# Reading a Nanobody Interface on UspA, One Substitution at a Time

## The problem at the strand edge

The target is the universal stress protein UspA from Exiguobacterium, one of a family that helps bacteria survive stress. The site centers on a strand, D139 to V143, where greasy side chains (I140, I142) sit beside an aromatic one (Y141). Around it lie charges of both signs: K24, R144 and K149 are positive, D32 and D139 negative. A binder must cover the nonpolar strand without stranding those charges.

The binder is a nanobody, numbered sequentially along its chain. Its CDR3 lies along the strand, while CDR2 reaches the loop at M124 and the helix residue S133. Both the structures and the binding effects described here come from computation; nobody has measured them.

Target sequence: MESQYHTILVAVDGSKTADLAFEKAVKFSKLDHAKLVITHVIDIQTFANVRANKRFIDQNVTEYAQELLDRYEKRAREAGVETVELVIENGSPKTLIPKVIAPRVGAGLIVCGAVGMNAMERIMIGSVSENISRYAKCDIYIVRPKTLK

Starting nanobody, the first incumbent: QVQLQESGGGLEQAGDSLRLSCAASGLTSSDYIMGWFRQAPGKEREFVAYISGGGSWTYYTNSVKGRFTISRDNAKNTVYLQMNSLKPEDTAVYYCARRDGNDIVFHAKFVPYWGQGTQVTVSS

Backbone model:
Amino acid sequence: MESQYHTILVAVDGSKTADLAFEKAVKFSKLDHAKLVITHVIDIQTFANVRANKRFIDQNVTEYAQELLDRYEKRAREAGVETVELVIENGSPKTLIPKVIAPRVGAGLIVCGAVGMNAMERIMIGSVSENISRYAKCDIYIVRPKTLK
Amino acid sequence: QVQLQESGGGLEQAGDSLRLSCAASGLTSSDYIMGWFRQAPGKEREFVAYISGGGSWTYYTNSVKGRFTISRDNAKNTVYLQMNSLKPEDTAVYYCARRDGNDIVFHAKFVPYWGQGTQVTVSS
């Protein structure tokens, strides 16, 4: 029994698992003719140990996020997704994605990778994805890379 | 063809324990995430627990953490749900579930293989 989503949110961070999550989200968006919202949250905890000029760090991180999402938008449109929206936020991805971004865009489904950029191979599901599954009020699809047993 | 058959349901009192079994046939189960969902009267089928193919990773919905334990015996192609400290809120039909591939999903609509279900009733 298939339900139809009207808005699908995919969270990306530049990792291989985010690429896998993106491909699933594109597939689901095409099947349901849903709007695809692609989001990246700039994790301010990642910068806690850096005491350099904050303005320069903020500029570089924002440019990275914009370039990342521009590449994903291009890929989504080339794959045939009709409606694409980009969302960049600063803060904690594990709380912002399920509590702020998903409700704001009206997401019926959140697609995310099981692990992020810094995850170790032994982790089945990282803290971002676990917190998304805990707090989201919509459906969740967690993409895991294929691993040898 | 994958076939799942649950057993072990019954009527219990609050505080009691019960063990559910799910026998799988049709495919080797070592590469597949398997789990349990439950459906209370008038509610949607909801996630309870998952176990990885090798058995090393488990995941539980919050309401059952510390009370329920999922396990598997791959020699028997069987998955178990040990339910301790039962509460009336645990009353439901319990369904064995098998995932296709490696992805983790919590909504029942993404689950391709189900058993027929076993009733668990917990009285106060």

## The S133 flank and the strand at I142

The first mutant is Y59R/F106I. In the incumbent, Y59 in CDR2 packs against the target's E130 and hydrogen-bonds to S133, while F106 in CDR3 packs on S133 and I142. Predicted affinity is far lower, so the incumbent stays. R59 still hydrogen-bonds to S133, but I106 now packs only on I140. A likely contributor is the loss of aromatic surface at 106, though the pair cannot be separated here.

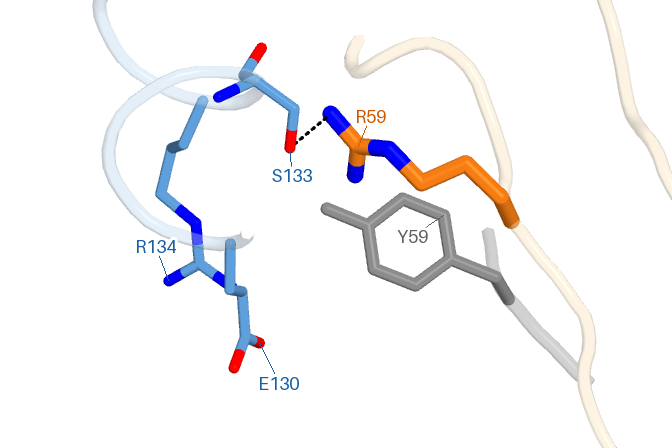
Y59R beside target residues E130, S133 and R134, with the old side chain in gray, the new one in orange and the target in blue. In every panel, a dashed line is a polar contact in that particular model; the description keeps to bonds found in a majority of the models.

Next comes G101S/I104V, in CDR3. G101 has no steady target contact; I104 pairs backbone to backbone with I142 and packs on I142 and R144. Predicted affinity is about the same, and the incumbent is kept. V104 preserves the backbone pairing and rests on M124, I125 and R144, while S101 only grazes Y141. Valine is also branched and nonpolar, which probably explains why so little changes.

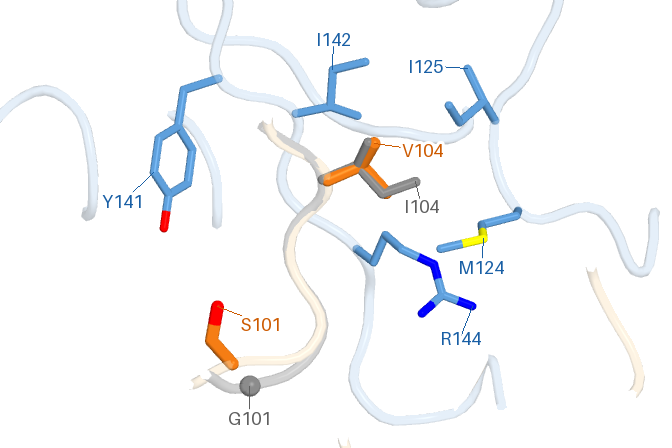
I104V and G101S near target residues M124, I125, Y141, I142 and R144.

The same valine returns in N102Y/I104V. N102 hydrogen-bonds to R144 through both backbone and side chain, packs on it, and also reaches the backbone of P145. This mutant is expected to reduce affinity, and the incumbent holds. Y102 packs on R144 and K146 but makes none of those hydrogen bonds. Their loss is a plausible cause, especially as I104V was nearly neutral in the previous pair, but N102Y is not tested alone.

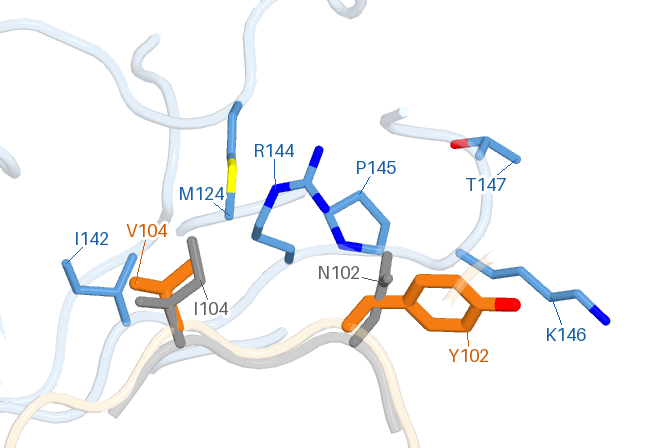
I104V and N102Y near target residues M124, I142, R144, P145, K146 and T147.

I104M puts a longer, unbranched side chain at the position facing I142 and R144. Predicted affinity is lower, and the design is set aside. M104 keeps the backbone pairing and the old packing, adds I125, and N62 of the binder gains a hydrogen bond to R134. More contacts, then, but no gain; perhaps the flexible methionine pays a cost in being held still.

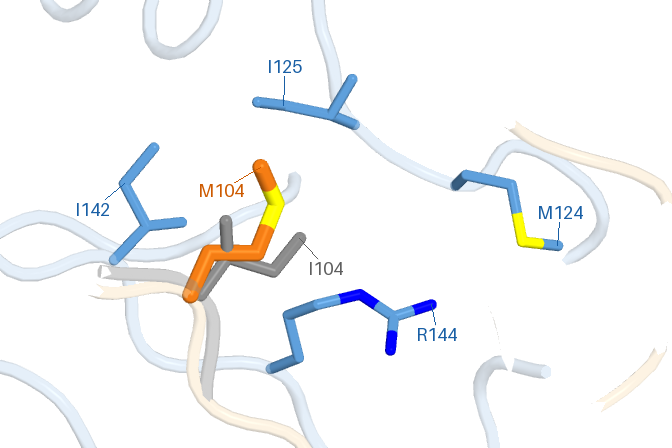
I104M near target residues M124, I125, I142 and R144.

## The charged contacts around CDR3

Y59W/K109V changes both sides of the interface. Y59 has the E130 and S133 contacts already described. K109 hydrogen-bonds to S3 and Y5, packs on both, and forms a salt bridge with D139. Predicted affinity is far lower, and the incumbent remains. The model gives no dependable placement for this mutant, so its new contacts cannot be read. Valine has no charge to offer D139, which probably hurts, but tryptophan's share is unknown.

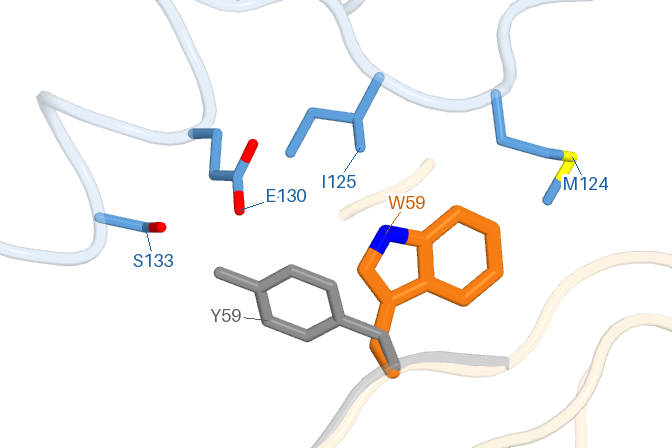
Y59W laid onto the earlier design's pose, near target residues M124, I125, E130 and S133.

D103S acts on the binder's acidic CDR3 residue. D103 forms a salt bridge with K24, hydrogen-bonds to Y141 and to the backbone of R144, and packs on Y141 and V143. The substitution is expected to reduce affinity greatly, and it is not carried forward. Again the binding pose is too uncertain to list contacts. The likely reason is charge: serine is polar but cannot form a salt bridge with K24.

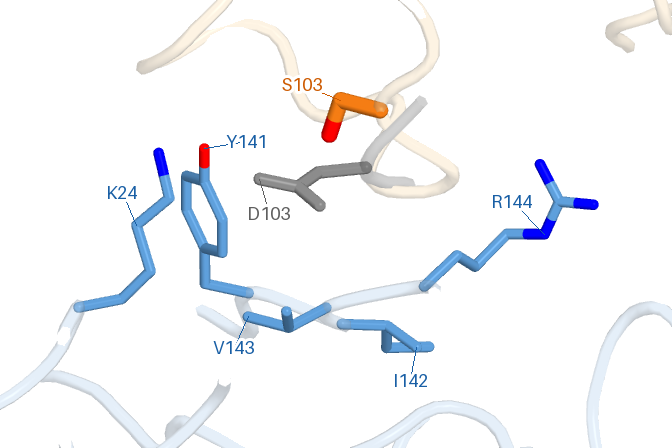
D103S laid onto the earlier design's pose, near target residues K24, Y141, I142, V143 and R144.

I104F returns to the center of the strand, replacing isoleucine's contacts with I142 and R144 by those of an aromatic ring. Predicted affinity is lower; the incumbent stands. F104 keeps the backbone pairing with I142 and packs on R144, but its packing on I142 is gone. The ring is probably too bulky for a place that suits a compact side chain.

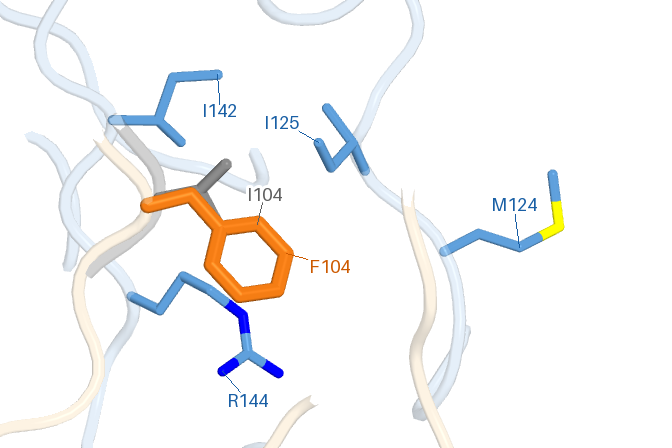
I104F near target residues M124, I125, I142 and R144.

G101S/K109R pairs the serine seen earlier with a swap of one positive residue for another. G101 still touches nothing steadily, and K109 has its contacts with S3, Y5 and D139. Predicted affinity is higher, and this mutant becomes the incumbent. S101 makes no steady contact. R109 packs on E2, hydrogen-bonds to the backbone of S3, and exchanges the D139 salt bridge for one with D32. Elsewhere, K65 is no longer close to the like-charged R134, and N102 loses its bond to P145. Arginine's longer reach to an acidic partner may help, though the pair leaves the credit unassigned.

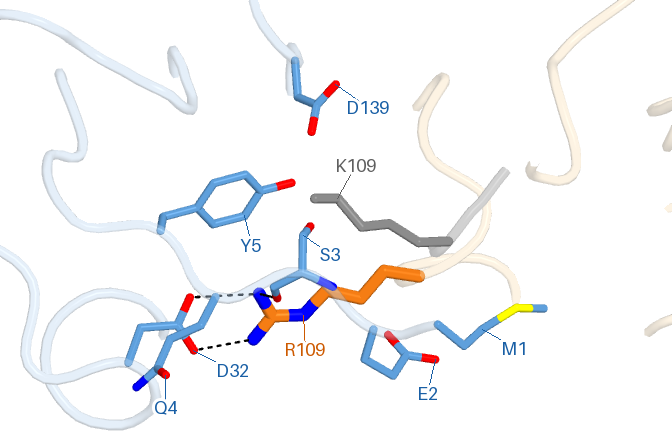
K109R near target residues M1, E2, S3, Q4, Y5, D32 and D139.

## The middle of CDR3 and the M124 loop

On the new incumbent, V105P/H107S alters two neighbors of the strand. V105 packs on Y141, and H107 packs on D139. Predicted affinity is far lower, so neither substitution is kept. No trustworthy pose emerges. Proline restricts the backbone, and that may disturb a loop that must lie along the strand, but the two substitutions arrive together.

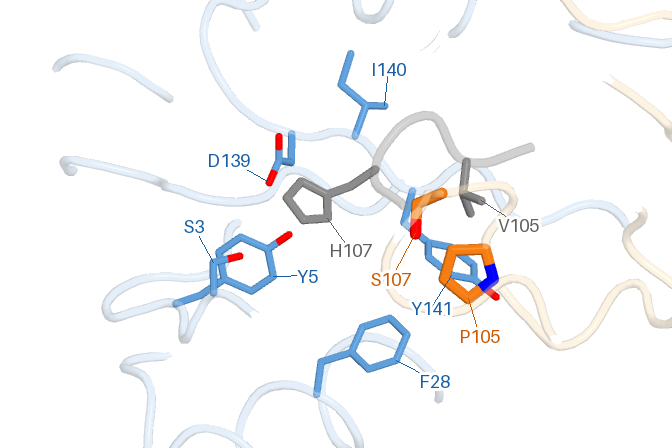
V105P and H107S laid onto the earlier design's pose, near target residues S3, Y5, F28, D139, I140 and Y141.

W57L trims a large aromatic side chain in CDR2, one that packs on M124. Predicted affinity is higher, and the leucine mutant takes over as the incumbent. L57 packs on M124 too, while F110 loses its packing on L109. These contacts do not explain the gain; at most, they show that a smaller nonpolar side chain can still cover methionine.

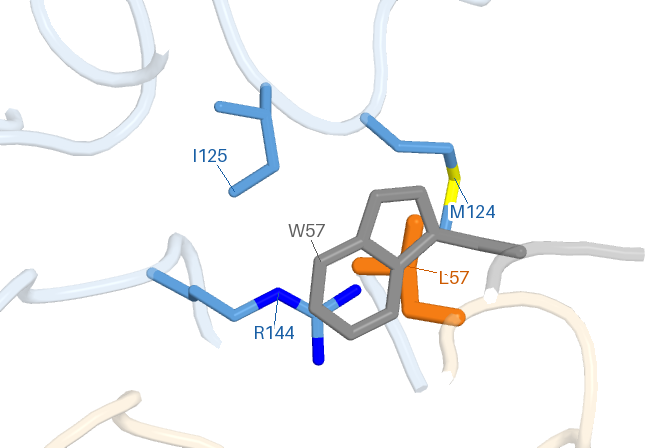
W57L near target residues M124, I125 and R144.

G53S/R99H joins a CDR2 glycine that brushes K149 to a CDR3 arginine that brushes Y141. Predicted affinity is lower, and the incumbent is unchanged. S53 touches K149 as lightly as before, and H99 makes no steady contact. Y59, F106 and F110 gain packing on I125, S133 and L109, respectively, so the contact list does not account for the drop.

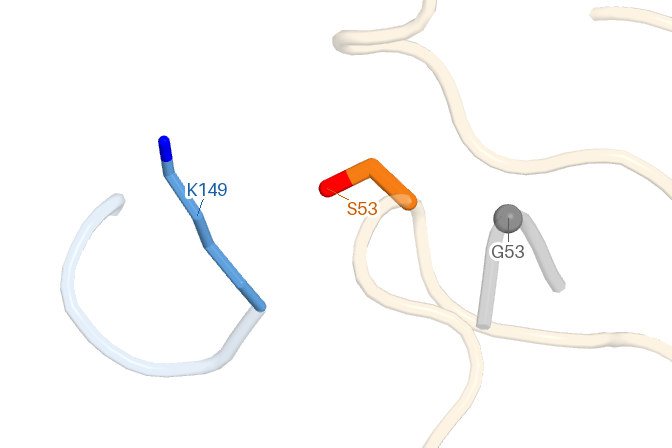
G53S near target residue K149.

F106T swaps the aromatic ring, which packs on I140 in this incumbent, for a small polar side chain. It is expected to reduce affinity and goes no further. T106 still packs on I140 and adds hydrogen bonds to its backbone, from both its own backbone and its side chain. Y59 gains contacts with S133 and R99 a hydrogen bond to Y141, but D103 loses its salt bridge with K24. As with F106I, nonpolar aromatic surface is lost, and the new hydrogen bonds apparently do not repay it.

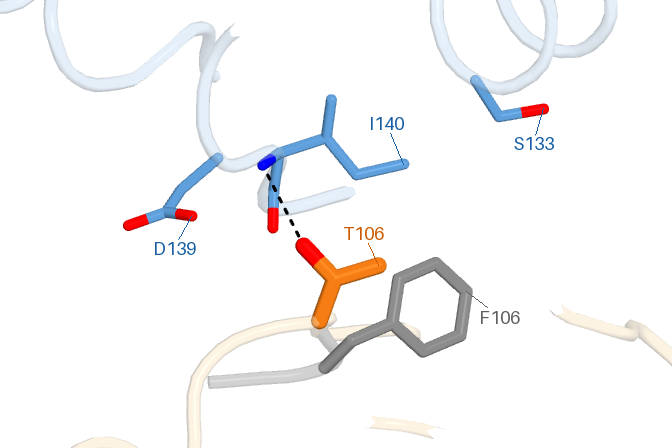
F106T near target residues S133, D139 and I140.

## The R144 to K149 corner and its neighbors

N102S shortens a side chain that packs on K149, at a position whose backbone hydrogen-bonds to R144. Predicted affinity is lower, and asparagine is retained. S102 keeps the backbone bond but loses the packing, while R99 gains a hydrogen bond to Y141. Serine is probably too small to cover K149.

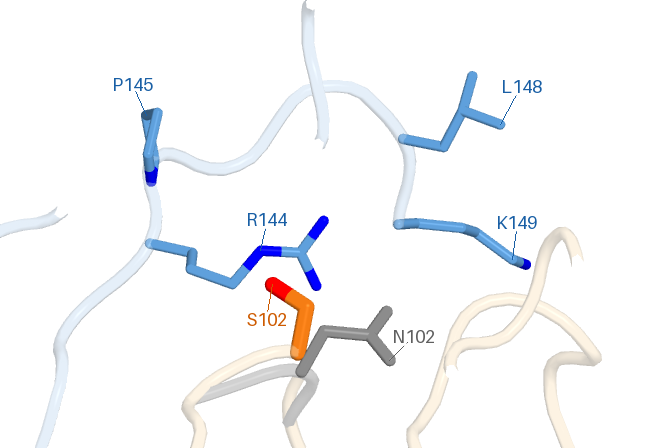
N102S near target residues R144, P145, L148 and K149.

H107S now appears alone, removing the ring that packs on D139. Predicted affinity is essentially unchanged, and the incumbent stays. S107 only skims Y5 and D139; Y59 gains packing on I125 as L57 loses its hold on M124. The histidine contact seems to matter little, which casts suspicion on V105P in the earlier pair, although that pair was tried on a different incumbent.

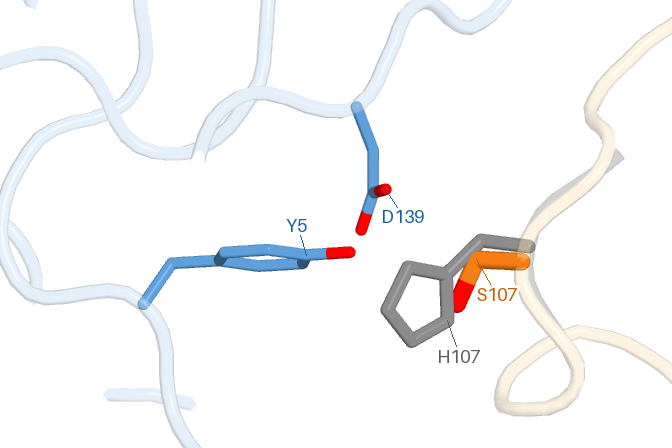
H107S near target residues Y5 and D139, with the old binder laid onto the new pose.

R99T replaces the long, positive side chain that grazes Y141. Predicted affinity is lower, and arginine remains. T99 has no steady contact, F110 regains packing on L109, and L57 loses M124. Since R99 touched so little to begin with, its contacts alone do not explain the result.

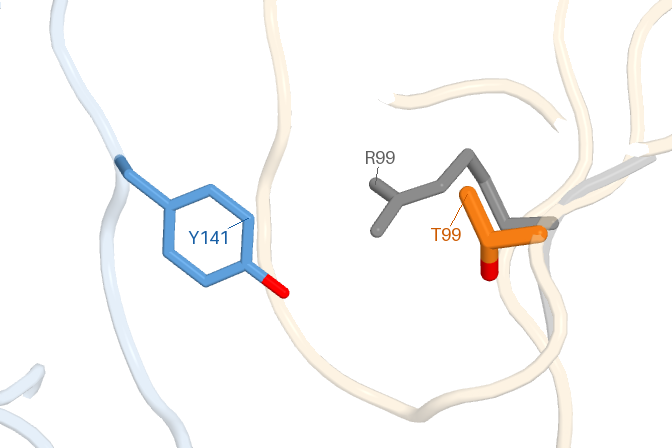
R99T near target residue Y141.

N102S/H107S combines two substitutions already seen singly: N102 with its R144 and K149 contacts, H107 with its packing on D139. Predicted affinity is lower, and the incumbent is kept. S102 now only brushes R144 and P145, and S107 barely meets D139, despite small gains by Y59, R99 and F110. The result matches the single mutants, with the loss of N102 the likelier cause.

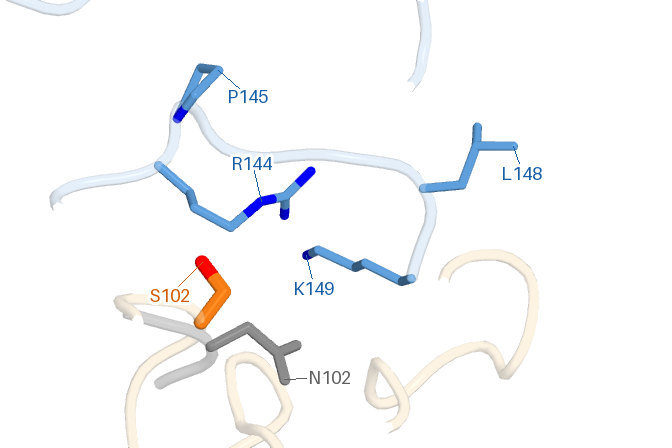
N102S near target residues R144, P145, L148 and K149.

## The design that remains

The overall best carries G101S, K109R and W57L, and its predicted affinity is far higher than that of the starting nanobody.

Final sequence: QVQLQESGGGLEQAGDSLRLSCAASGLTSSDYIMGWFRQAPGKEREFVAYISGGGSLTYYTNSVKGRFTISRDNAKNTVYLQMNSLKPEDTAVYYCARRDSNDIVFHARFVPYWGQGTQVTVSS

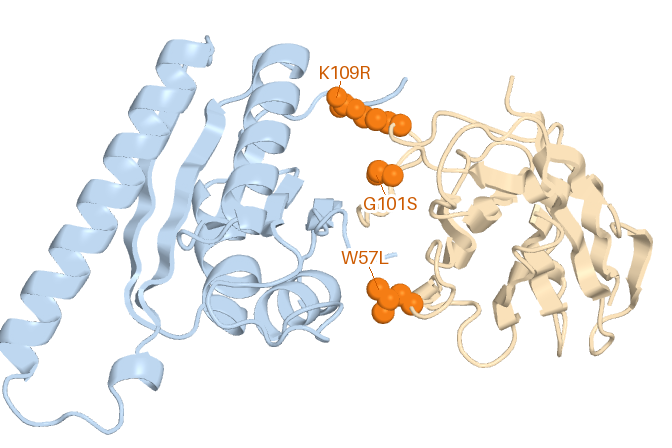
The whole final complex, target in pale blue and binder in pale orange, with the side chains that differ from the start as orange spheres.

## What this target wants from a binder

The predictions favor a CDR3 that runs along the strand and matches its charges. Position 103 wants an acid, which can pair with K24 and reach Y141. Position 104 wants a compact, branched aliphatic: isoleucine is kept, valine passes in one pair, and methionine and phenylalanine do worse. Position 106 favors an aromatic; threonine alone lowers predicted affinity, and isoleucine did so within a pair.

At 102, asparagine suits the R144 and K149 corner better than serine, and probably better than tyrosine. At 109, a long positive side chain fits the acidic surroundings; arginine came with G101S, so its own share is unproven, and valine failed in company with Y59W. Arginine at 99 is worth keeping, though its visible contacts do not say why. In CDR2, leucine at 57 is favored over tryptophan against M124, while tyrosine at 59 was replaced only in pairs and remains the cautious choice.

Avoid giving up the charge at 103, putting bulk at 104, or shrinking 102 and 106. Be wary of proline at 105. Position 107 is more forgiving. Above all, do not simply count contacts: several mutants gained some and were still predicted to bind less tightly.